Scientist: The target is a protein adenylyltransferase, with this sequence: MPFGIDASKNKLEDFCRRWKIREMSLFGSALRDDFTPESDIDILVSFFEDARWSLFDWVDMIEELKEITGREVDLVEQESLRNPFRRRTILANREIIYAATRS

The starting design is an 88-residue minibinder: SEKEYFKKFIKLLKKFLKKNKKKMSKDAIKMVKKMIKELEKKGEKHSKVNDRKGFLTFAKQVFKRIANISDDGDDFDDELEEMLKELE

How does it sit?

Colleague: All the structures and outcomes here are computed, and none is measured. The binder's second and third helices do most of the touching. Its M35, L39, F58 and V62 gather around target L55, on a hydrophobic helix that also presents F56, W58, V59 and I62. Binder E38 hydrogen-bonds to the L55 backbone, while D27, K48 and R65 form salt bridges with target R82, D60 and E77, respectively.

Scientist: What does M31I+F58N do to the binder?

Colleague: It is predicted to weaken binding sharply. M31, in the second helix, lies against target S80, and F58, in the third, covers target L55, F56 and V59. Isoleucine is shorter and branched, and asparagine is small and polar. No reliable pose emerges, and their effects cannot be separated.

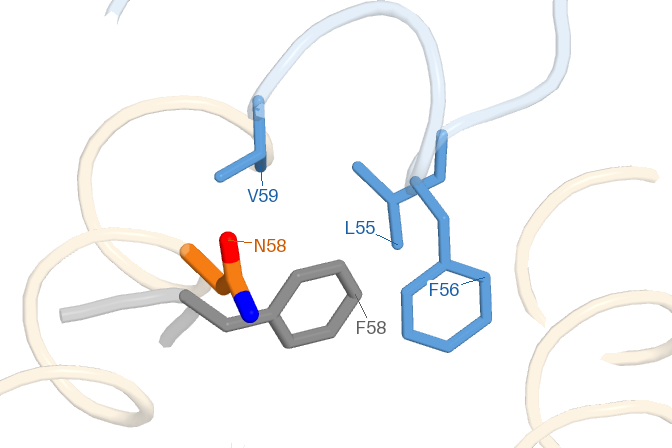
F58N beside target L55, F56 and V59, with the old side chain gray, the new one orange and target residues blue. Dashes in these pictures mark polar contacts in a single prediction; the text follows the consensus of the predictions, so the two can differ.

Scientist: And K64P+R65Q, in the third helix?

Colleague: Predicted binding falls steeply, and the placement becomes uncertain. K64 only grazes target E72 and V73, but R65 rests on target W58 and pairs with E77. Glutamine lacks the charge and proline tends to disrupt helices, so either could be responsible.

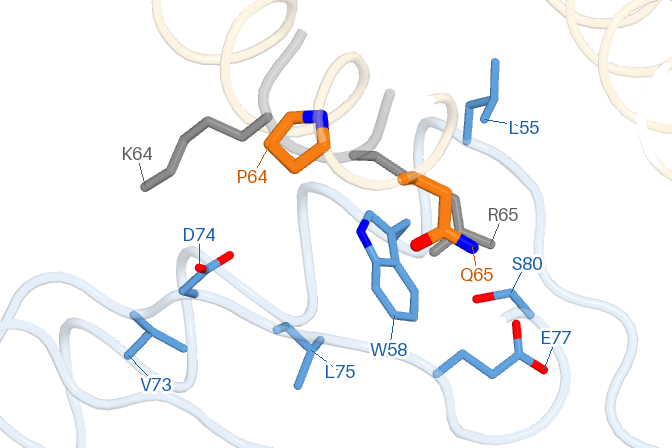
K64P+R65Q near target W58, V73, D74 and E77.

Scientist: What about E38F+F58L?

Colleague: The pair is expected to weaken binding greatly. E38, in the second helix, touches target S54 and bonds to the L55 backbone, which a phenylalanine side chain cannot do. Leucine also offers less surface than F58. With no dependable pose, both explanations remain inferences.

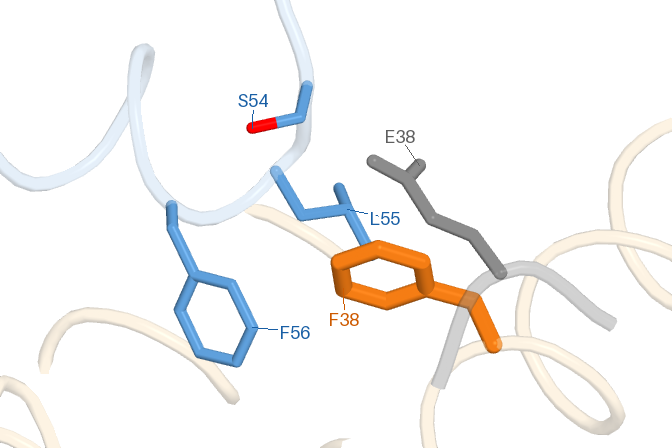
E38F beside target S54, L55 and F56.

Scientist: How does F58Y fare alone?

Colleague: It is predicted to weaken binding. Tyrosine still meets target L55, F56 and V59, so the contacts don't explain the loss. Its hydroxyl may be awkward to accommodate in this pose.

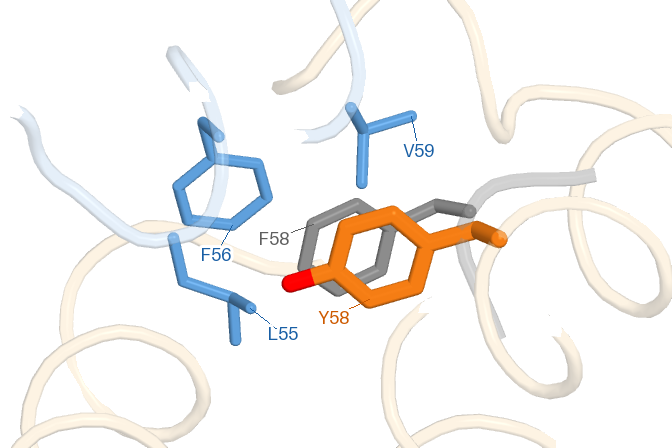
F58Y against target L55, F56 and V59.

Scientist: And L39A, in the second helix?

Colleague: Predicted binding is essentially unchanged. Alanine gives up leucine's contact with target L55 and just brushes F56, suggesting that this contact is dispensable. The starting design remains the current lead.

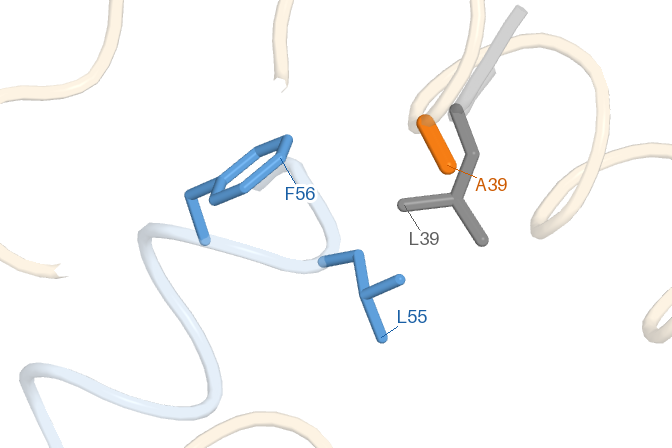
L39A near target L55 and F56.

Scientist: What happens with F58H?

Colleague: Binding is predicted to become much weaker, with no trustworthy pose. Histidine keeps a ring, but a smaller, more polar one, which probably substitutes poorly for phenylalanine against target L55, F56 and V59 in this arrangement.

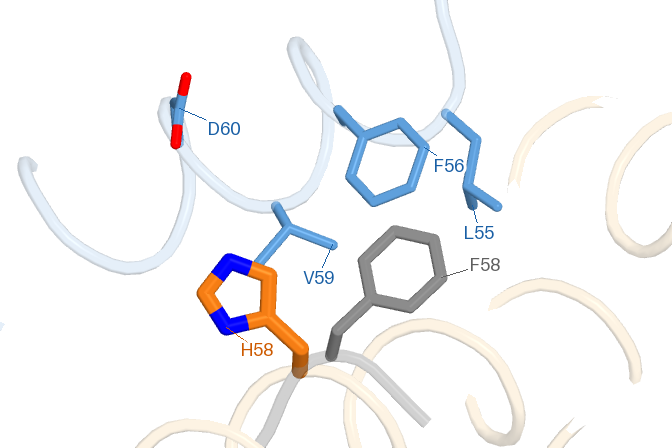
F58H near target L55, F56, V59 and D60.

Scientist: What does E38N+R65S give?

Colleague: A large predicted weakening of binding. Both side chains become shorter and neutral. Asparagine may not reach the target's L55 backbone, and serine cannot replace arginine's bridge to target E77 or its cover of W58. The pose is too uncertain to check.

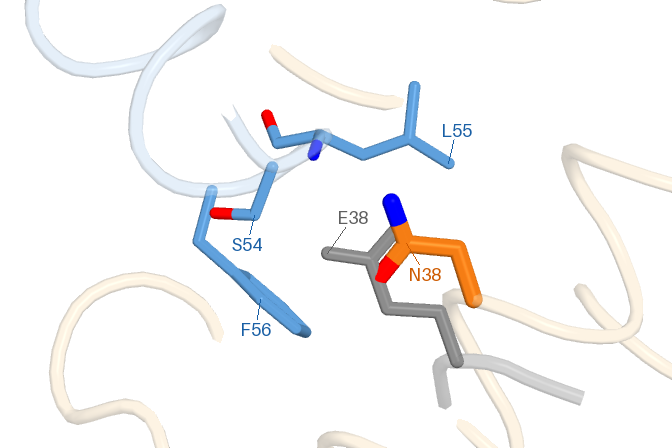
E38N near target S54, L55 and F56.

Scientist: And I69L, in the third helix?

Colleague: It leaves predicted binding about level. Isoleucine only skims target S80, and leucine makes no consistent contact, so little seems to be at stake. The current lead stays.

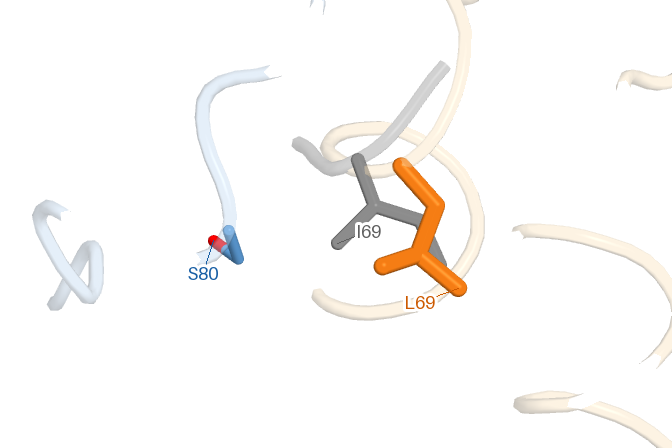
I69L near target S80.

Scientist: What about K42F+V62Y?

Colleague: This design is expected to weaken binding. K42, in the second helix, lightly touches target F56, and V62, in the third, sits against target L55. Two large rings might crowd the site, though no clear pose is available to show it.

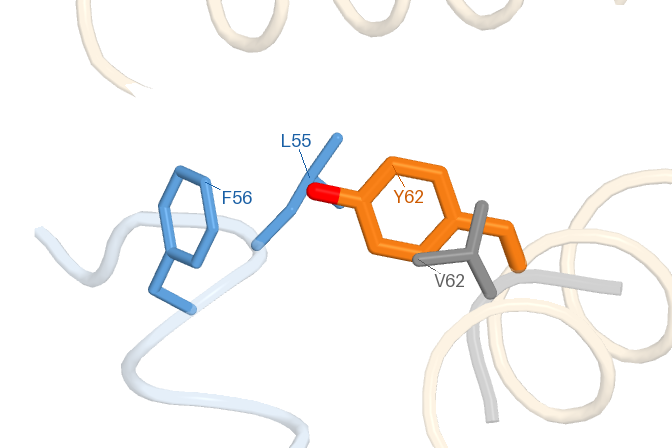
V62Y near target L55 and F56.

Scientist: And E38M+L39Y?

Colleague: Predicted binding weakens drastically, leaving the placement unresolved. Methionine cannot make E38's hydrogen bond to the target's L55 backbone, and tyrosine adds bulk where leucine meets that same residue. Either or both could matter.

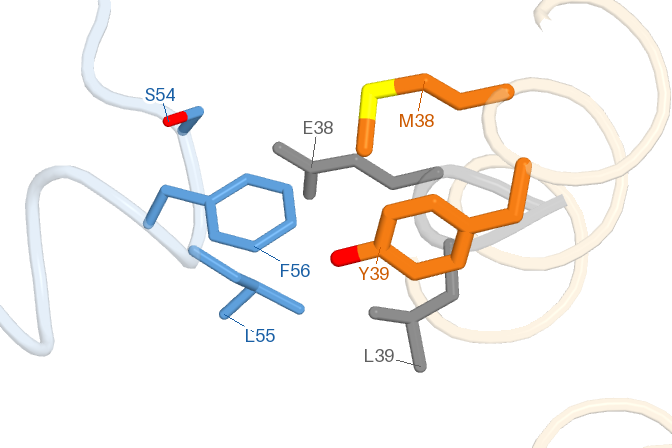
E38M+L39Y beside target S54, L55 and F56.

Scientist: How about M35Q, in the second helix?

Colleague: The prediction is weaker binding. Glutamine still touches target L55, but a polar amide is probably a poorer partner for leucine than methionine's greasy side chain.

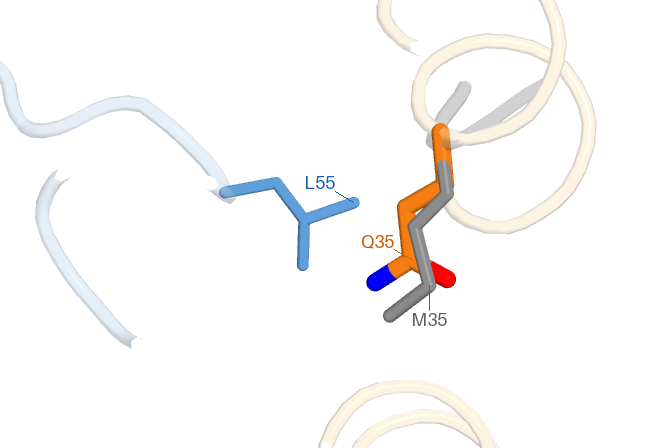
M35Q against target L55.

Scientist: What comes of E38L+R65Y?

Colleague: Binding is predicted to weaken severely, and no convincing pose forms. Leucine cannot hydrogen-bond to the target's L55 backbone. Tyrosine could conceivably lie against target W58, but has no positive charge for E77. Neither substitution is isolated here.

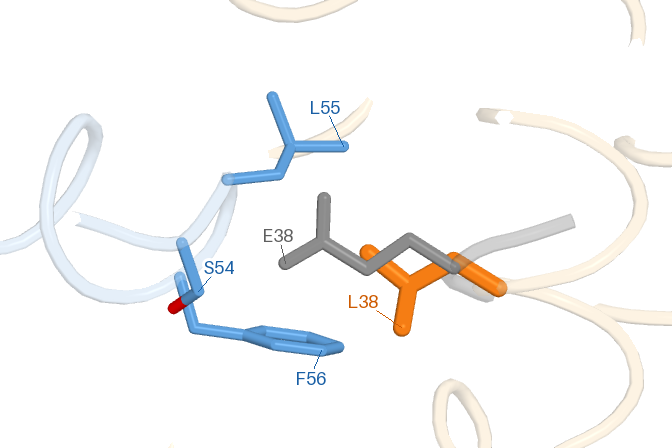
E38L near target S54, L55 and F56.

Scientist: And K48Q+F58Q?

Colleague: Predicted binding holds roughly steady, so the current lead stays. Position 48, in a loop, loses its bridge to target D60, and Q58 retains only target V59. The pose shifts: binder E38 and L39 lose their contacts, while M31 reaches target S54 and L55, and M35 reaches F56. That repacking may compensate, so F58 is not indispensable in every arrangement.

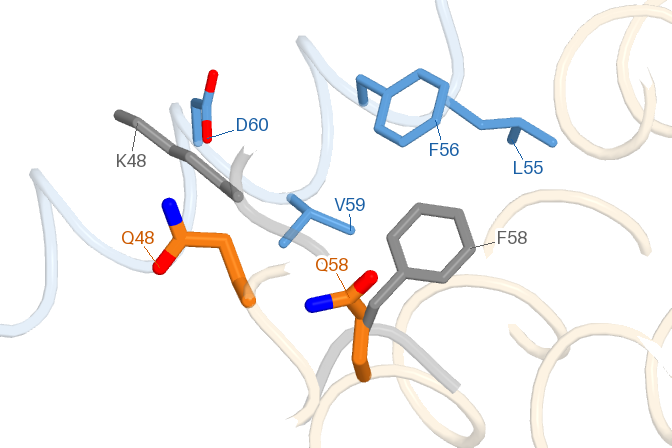
K48Q+F58Q near target L55, F56, V59 and D60.

Scientist: What does L39I+D71G do?

Colleague: It is predicted to strengthen binding, and becomes the current lead. Isoleucine keeps the contact with target L55. Glycine, in a loop, gives up aspartate's contact with target N83, and binder V62 slips off L55. These contacts don't explain the gain. A different fit at 39 or a freer loop might contribute, but neither substitution can be credited alone.

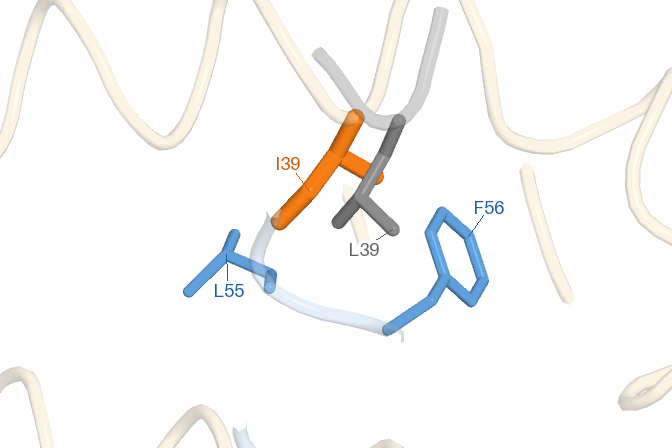
L39I beside target L55 and F56.

Scientist: On that background, what about K48L?

Colleague: Predicted binding strengthens, and the substitution joins the current lead. The loop trades its salt bridge with target D60 for leucine against target F56, and binder V62 returns to L55. Covering an aromatic ring is probably worth more here than a charge pair that competes with water.

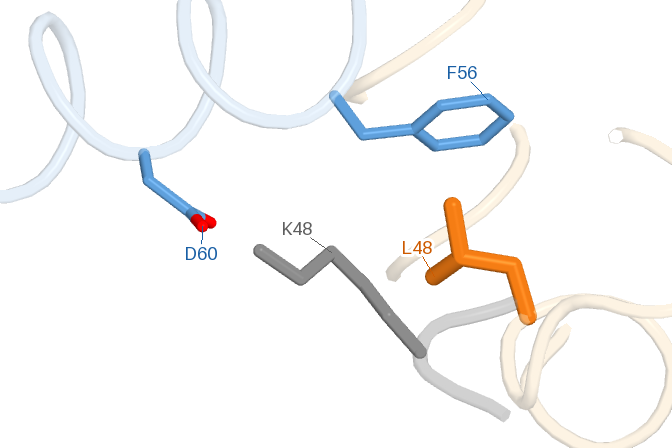
K48L near target F56 and D60.

Scientist: And E38Q+K42R?

Colleague: Together they are expected to weaken binding. Position 42 lies against target F56 before and after. Q38 turns to F56, abandoning target S54, L55 and the backbone hydrogen bond. Binder D27, A28 and M31 also lose contacts with target R82 and S80. New contacts, including binder H46 bonding to target D60, apparently don't compensate.

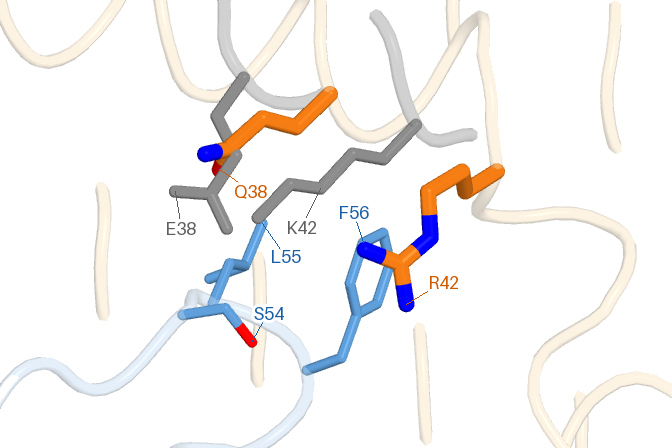
E38Q+K42R beside target S54, L55 and F56.

Scientist: What about S25E+Q61K?

Colleague: This pair is predicted to strengthen binding, and both enter the current lead. In a loop, E25 settles against target R82, which serine hardly reaches. In the third helix, K61 keeps glutamine's contacts with target V59 and I62 and adds a salt bridge to E72, although binder K64 loses one with target D74. Each new charge complements its surroundings, so either may help.

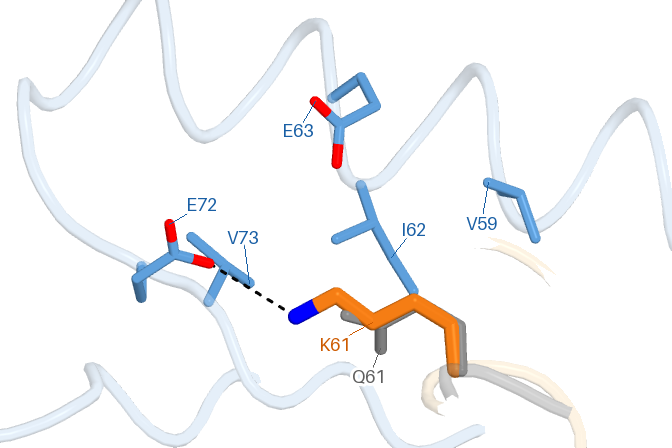
Q61K among target V59, I62, E63, E72 and V73.

Scientist: How does R65I fare?

Colleague: It is predicted to weaken binding greatly. Isoleucine touches target L55, W58, V59 and I62, but the E77 salt bridge disappears. Binder F6 also leaves target F56, and D27 and A28 leave R82. Despite new contacts elsewhere, this suggests that arginine's reach and charge help hold the whole binder in position.

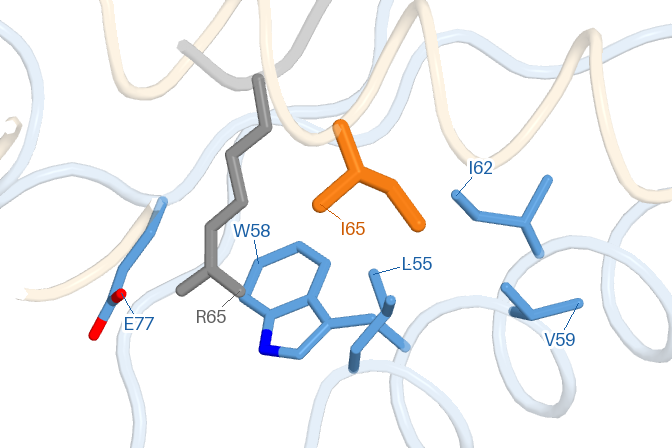
R65I among target L55, W58, V59, I62 and E77.

Scientist: And K42R+N68T?

Colleague: Weaker binding is predicted. R42 stays against target F56, but threonine, in the third helix, loses asparagine's hydrogen bond to target R86 and only grazes S80 and L81. Binder E25 gains a bridge to target R82, while F6, D27 and M31 lose contacts. The missing hydrogen bond is a plausible cause, though K42R appears in another weakened design too.

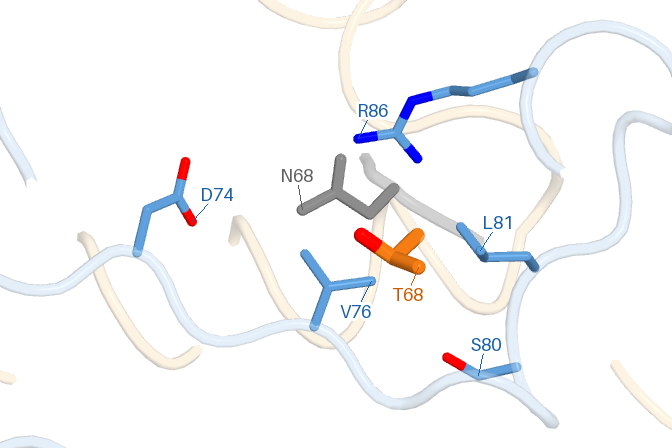
N68T near target V76, S80, L81 and R86.

Scientist: Which design comes out best overall?

Colleague: The one carrying S25E+L39I+K48L+Q61K+D71G. It is predicted to bind far more strongly than the start, with a confidently modelled interface: SEKEYFKKFIKLLKKFLKKNKKKMEKDAIKMVKKMIKEIEKKGEKHSLVNDRKGFLTFAKKVFKRIANISGDGDDFDDELEEMLKELE

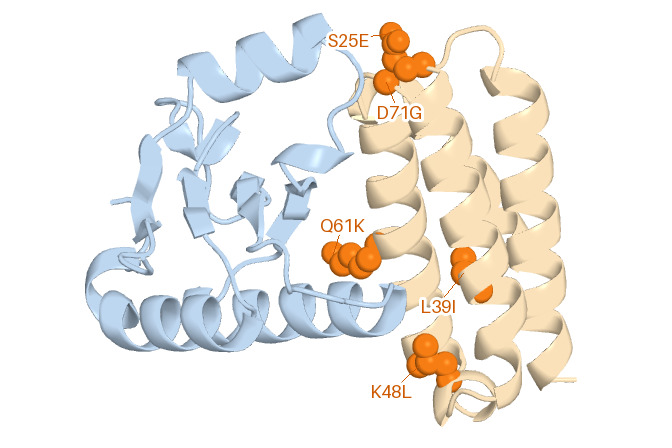
The final complex, with the target pale blue, the binder pale orange and side chains that differ from the start as orange spheres.

Scientist: So what does this target want from a binder?

Colleague: The predictions favor hydrophobic cover over target L55, F56 and V59, supplied by binder M35, I39, L48, F58 and V62. Leucine at 48 and methionine at 35 each beat a more polar alternative. Phenylalanine beats tyrosine and histidine at 58, although glutamine is tolerated alongside K48Q in a shifted pose. Position 39 tolerates alanine, and 69 accepts leucine.

Around that patch, they favor matched polar partners. The clearest is binder R65, lying on target W58 and pairing with E77. Binder E38 at the L55 backbone, K61 by target E72, E25 and D27 by R82, and N68 by R86 also look worth keeping, though none is tested alone.

The predictions argue against removing the charge at 65, even for more hydrophobic contact. Less certainly, because these changes come in pairs, they also discourage replacing E38, putting proline in the third helix, and placing bulky rings at 39, 42 or 62.